# Minibinder variants against YrbL

The target was the PhoP regulatory network protein YrbL from Ruegeria.

Target sequence: MNSHQNPTLLELGNSPVIAKGNRQFVYEHPFDKGLLLKVPQPHTMDAGSRLVTDKWYDRLFRRATVFKGFMREFDEAFFLMVRHQESPDVMPVCRVFGTAPTDKGLALVYERISDPDGQLSPSLGQLIAESRLTPQHLSDLNKHFDQLSEERVVISNKNTGNLVYQTWPDGSGRWVWIDSFGSKQVIPLRRWVRSYNDRKLGQVRKKFFDLIDAAKG

Starting binder sequence: PSAKEEFKMDLDEYLAAVEGDSDEFIQSSTDALRDGEISKKEYDAAMKLLSNFMPLIRKMIRLMKKALD

Predicted complex (target, then binder):
Amino acid sequence: MNSHQNPTLLELGNSPVIAKGNRQFVYEHPFDKGLLLKVPQPHTMDAGSRLVTDKWYDRLFRRATVFKGFMREFDEAFFLMVRHQESPDVMPVCRVFGTAPTDKGLALVYERISDPDGQLSPSLGQLIAESRLTPQHLSDLNKHFDQLSEERVVISNKNTGNLVYQTWPDGSGRWVWIDSFGSKQVIPLRRWVRSYNDRKLGQVRKKFFDLIDAAKG
Amino acid sequence: PSAKEEFKMDLDEYLAAVEGDSDEFIQSSTDALRDGEISKKEYDAAMKLLSNFMPLIRKMIRLMKKALD
């Protein structure tokens, strides 16, 4: 949003959809290649406006049903962004920047995790399927899960498609969650009890390494 | 159902969600103790946290429902 003549509405009408899920489309940001926009599907946005009121406690806590995932992800990412403000390249989840109005509805603004060639960084699922995992990937994956435990990060599903490996020109890289971080719990027991969160992270870690091992053999 | 009755039903749904989170925590803590991942002392502390907290939520919900009468 760097134009005074069009300061408030992003036009996504001609932008290609990079990814399509059941509840959202993912677009490139029209002016900033470092950002992605997640837009709930148009029919879901209409339903999401109606769904704001489907549960009284969602209304009481000012939660929009369609945007609950964003609120959880933003909360998780915000704390980590504060912690890592001096060195954002070490973040274990992508940065979450807020919202922006668009011609497709309210978009959710996320960090675009990409490699030096400008392409989106590959997910763990892709690297497994294409037999591209290296010892560096595996060593960094162990360090990544250690970091998640140390920083008490909540990961809410076990999908290998949500964890990507970003590389830099010097050949180094990092694992970053691009979706499904933050607590789905009504009472935040995973935040209150470290061992509980550690056990849940351990289940994700075991599943991912089991999948890696199965692909080898 | 009336607006009051809908609100009471929604309070029951909220409590059910909280009870579900509590049940999952209890099961995970029990499994962790069995698997040796936490000590008996850690398990007892976790259960005490929950036993102090859950009655307050249940009482809050009960009082909110009575206030509608």

Nothing was measured in a lab: every structure and every effect was a computational prediction.

## Binder helix 1 and its target partners

The first variant changed binder leucine 11 to valine and alanine 32 to glutamate, both in helix 1, which left a binder predicted to be about as good as the starting design. Val11 lost the leucine's packing against target Trp56, while Glu32 stayed against target Arg199 and added a hydrogen bond to Ser195. Loss and gain may have cancelled, but neither substitution was tested alone. The start remained the reference, the best design so far.

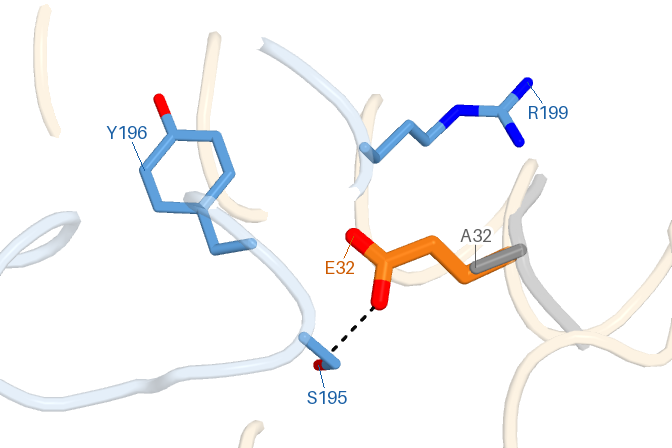
Alanine 32 to glutamate is shown with the old side chain gray, the new one orange, and target Ser195, Tyr196 and Arg199 blue. The close-ups each come from a single predicted structure, whose polar contacts are dashed; some don't hold up in repeat predictions, and the text doesn't count them.

A variant changing phenylalanine 7 to leucine and aspartate 31 to tyrosine was expected to bind more weakly than the reference. Phe7 had rested against target Trp56, whereas Asp31 had only grazed target Arg199. The variant could not be placed reliably on the target. Losing an aromatic partner for the tryptophan was a plausible cost, though the bulky tyrosine could also have contributed.

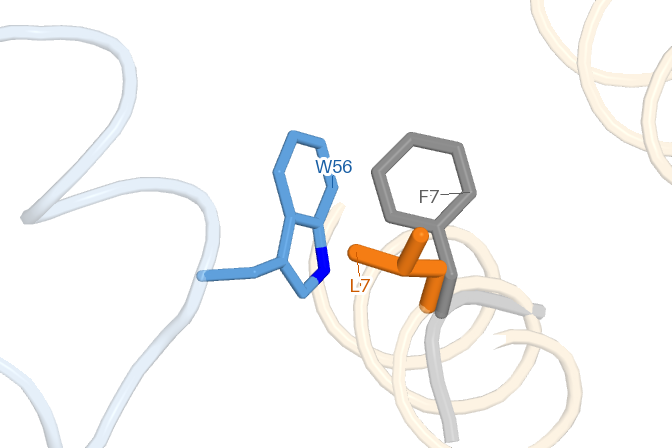
Phenylalanine 7 to leucine is overlaid on the reference pose beside target Trp56.

For aspartate 21 to proline, the call was that predicted binding fell sharply. Asp21 had lain against Gln185 and Ile187 in a target loop and hydrogen-bonded to the backbone of Val186 and Ile187. No dependable pose emerged with proline, whose side chain cannot accept such bonds and may also have distorted helix 1.

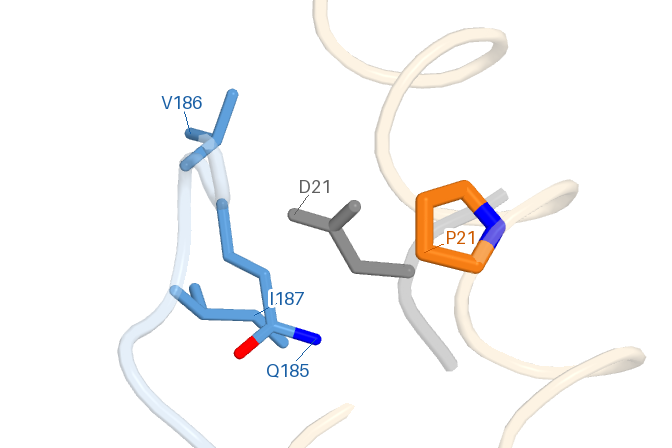
Aspartate 21 to proline is overlaid on the reference pose with target Gln185, Val186 and Ile187.

With aspartate 10 to methionine and aspartate 21 to lysine in place, modelled binding was far weaker than for the reference. Asp10 had only brushed target Trp56 and Tyr57, so the loss of Asp21's hydrogen bonds seemed the likelier cause. The complex was too uncertain to show what either new side chain did.

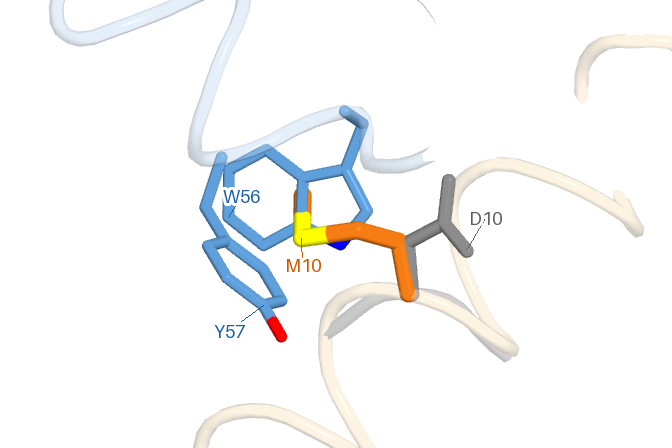
Aspartate 10 to methionine is overlaid on the reference pose near target Trp56 and Tyr57.

Changing serine 28 to phenylalanine left a weaker predicted binder. The small serine had sat against Tyr196 in a target helix, and the variant had no reliable placement. A phenyl ring may have been too large for the space between the helices.

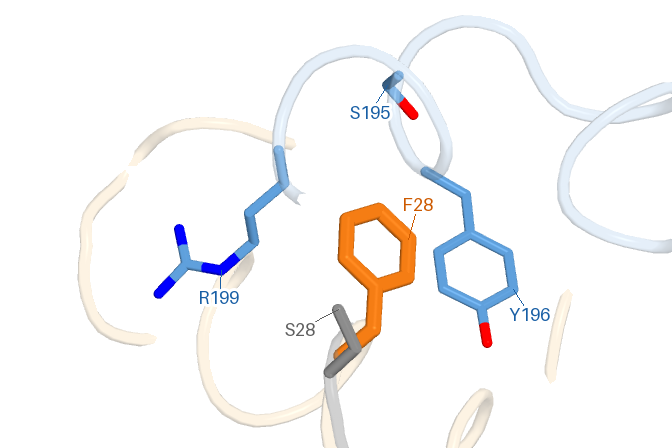
Serine 28 to phenylalanine is shown with target Ser195, Tyr196 and Arg199.

The variant combining aspartate 21 to leucine with aspartate 31 to glutamate was expected to bind far more weakly than the reference. Its pose was unresolved. Glutamate preserved the charge at a marginal contact with target Arg199, so suspicion fell on Leu21, roughly aspartate's shape but unable to hydrogen-bond through its side chain.

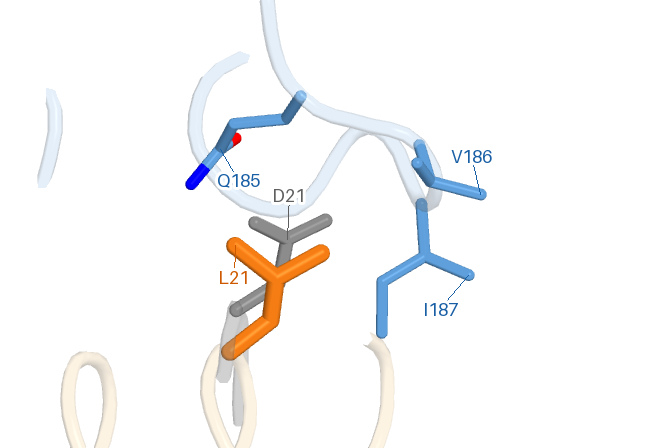
Aspartate 21 to leucine is overlaid on the reference pose with target Gln185, Val186 and Ile187.

## Acidic positions along helix 1

The call for aspartate 35 to tyrosine was that predicted binding stayed flat. Tyr35 made no lasting target contact, and the salt bridges from binder Asp35 and Glu37 to target Arg199 both disappeared. Binder Ser28 and Ser29 hydrogen-bonded to that arginine instead, perhaps compensating. The starting design was still the reference.

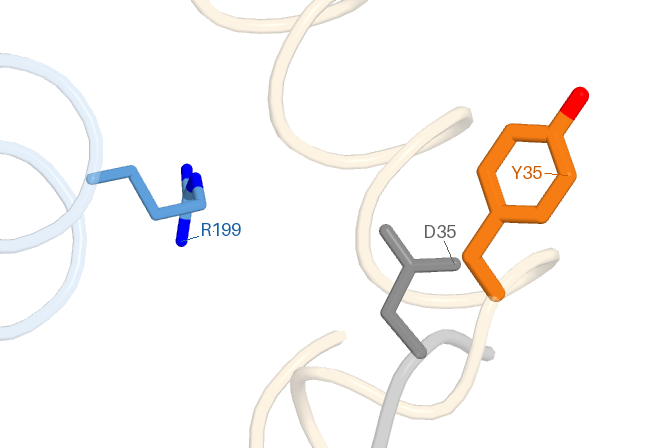
Aspartate 35 to tyrosine is shown with target Arg199.

With glutamate 6 changed to glutamine, computed binding was stronger than for the reference. The substitution removed a negative charge early in helix 1, but neither residue touched the target consistently, so the contacts did not explain the gain. This variant became the reference.

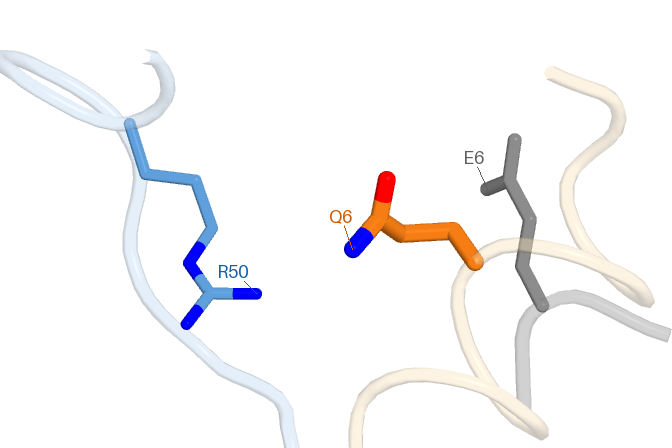
Glutamate 6 to glutamine is shown with target Arg50.

Changing glutamate 13 to aspartate left a binder predicted to be about equally good. The shorter side chain lost the salt bridge to target Lys55, suggesting that this pairing contributed little. The reference kept Glu13.

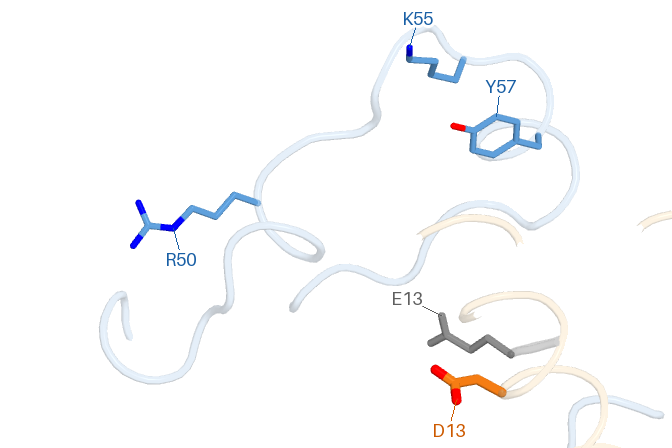
Glutamate 13 to aspartate is shown with target Arg50, Lys55 and Tyr57.

A variant with aspartate 21 to arginine and aspartate 31 to serine was expected to bind much more weakly than the reference. It yielded no trustworthy pose. Like the other replacements at position 21, arginine could not accept hydrogen bonds from the target backbone, a likely common cause, although the share due to Ser31 was unknown.

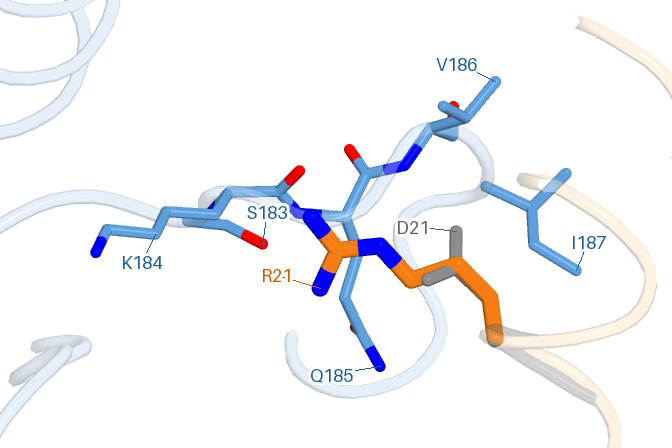
Aspartate 21 to arginine is overlaid on the reference pose beside target residues Ser183 through Ile187.

## Both binder helices and the target's hydrophobic surface

For alanine 46 to asparagine, in helix 2, the call was that predicted binding rose. Ala46 had made no stable contact, and Asn46 only just reached target Val193. However, binder Leu49 now packed against target Trp192, so the benefit may have come indirectly from how the helix settled. Asn46 joined Gln6 in the reference.

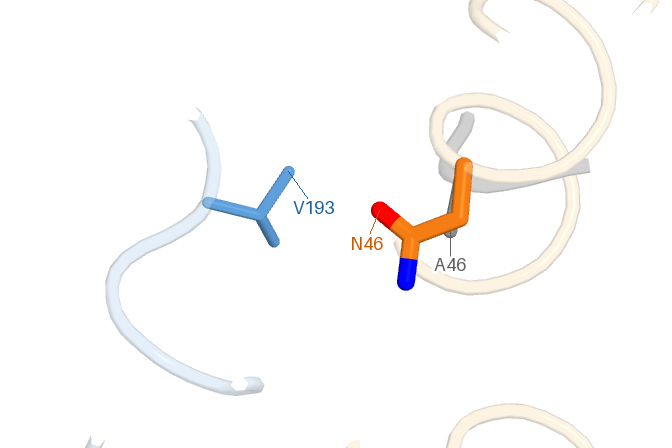
Alanine 46 to asparagine is shown with target Val193.

With phenylalanine 25 changed to methionine in helix 1, modelled binding was far weaker than for the reference. Methionine met the same target residues: Leu189, Val193 and Tyr196. Elsewhere, binder Glu24 gained a hydrogen bond to target Tyr196, and binder Met64 lost contact with target Trp56. The flexible side chain probably filled this hydrophobic patch less well than the broad, rigid ring.

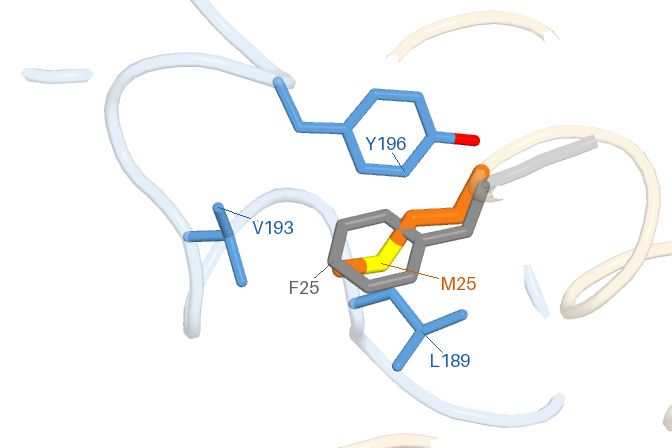
Phenylalanine 25 to methionine is shown with target Leu189, Val193 and Tyr196.

Changing valine 18 to alanine in helix 1 and leucine 68 to valine in helix 2 left a stronger predicted binder. Ala18 kept contact with target Ile187 but gave up Val186, while Val68 met target Tyr57 where the leucine had lacked a steady partner. Binder Phe7 and Asp10 gained packing against target Leu60 and Phe61, respectively, and binder Asp21 lost its packing against Ile187. The smaller side chains may have let the binder reseat itself. Their effects were not separated, and both were carried forward.

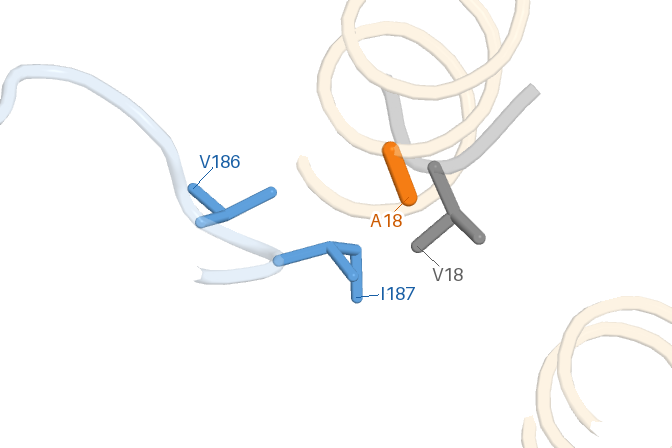
Valine 18 to alanine is shown with target Val186 and Ile187.

The variant with phenylalanine 53 to valine and isoleucine 57 to threonine, both in helix 2, was expected to bind more tightly than the reference. Val53 retained packing against target Trp192 but lost Ile187, and Thr57 only skimmed Ile187, against which the isoleucine had packed. These reduced contacts did not explain the gain, though relief of crowding was possible. The pair entered the reference together.

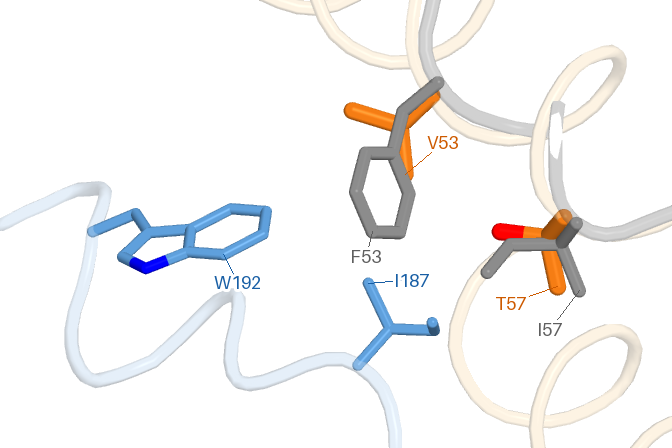
Phenylalanine 53 to valine and isoleucine 57 to threonine are shown with target Ile187 and Trp192.

For tyrosine 14 to alanine, in helix 1, the call was that predicted binding went down. The ring had lain against target Phe61 and Val186, whereas alanine scarcely reached Val186. Binder Phe7 also lost target Trp56. New packing of binder Ala18 against Val186 and Val53 against Ile187 apparently did not compensate, and Tyr14 stayed.

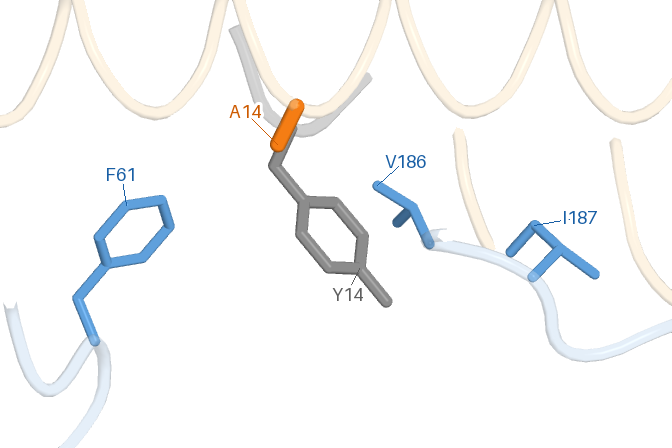
Tyrosine 14 to alanine is shown with target Phe61, Val186 and Ile187.

## The interface as a whole

The best design carried Gln6, Ala18, Asn46, Val53, Thr57 and Val68. It had a confidently modelled interface and was predicted to bind far better than the start.

Final binder sequence: PSAKEQFKMDLDEYLAAAEGDSDEFIQSSTDALRDGEISKKEYDANMKLLSNVMPLTRKMIRLMKKAVD

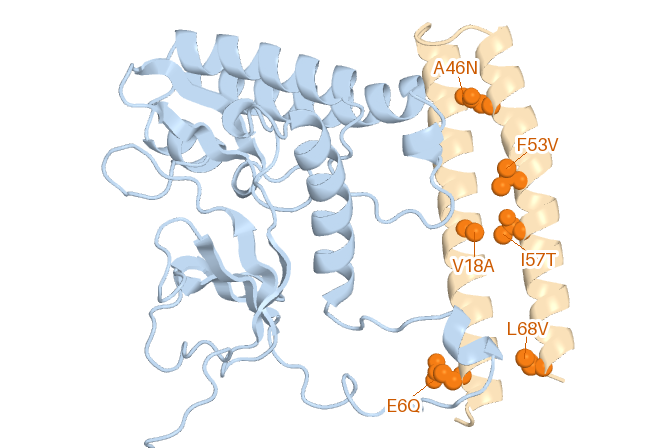
The final complex is shown with the target pale blue, the binder pale orange, and side chains that differ from the start as orange spheres.

Above all, the predictions favored binder Asp21, bonded to the target backbone at Val186 and Ile187, and aromatic Phe25 against target Leu189, Val193 and Tyr196. They also favored Tyr14 against target Phe61 and Val186, a small residue at binder position 28 and, less certainly, Phe7 beside target Trp56.

Around these anchors, smaller side chains were preferred at binder positions 18 and 68 and at 53 and 57, each tested only as a pair. Neutral amides at 6 and 46 helped with little or no direct contact, while the salt bridges to target Lys55 and Arg199 appeared dispensable or replaceable. The changes the predictions argued against were replacing Asp21, removing the rings at 14 or 25, and putting a bulky ring at 28.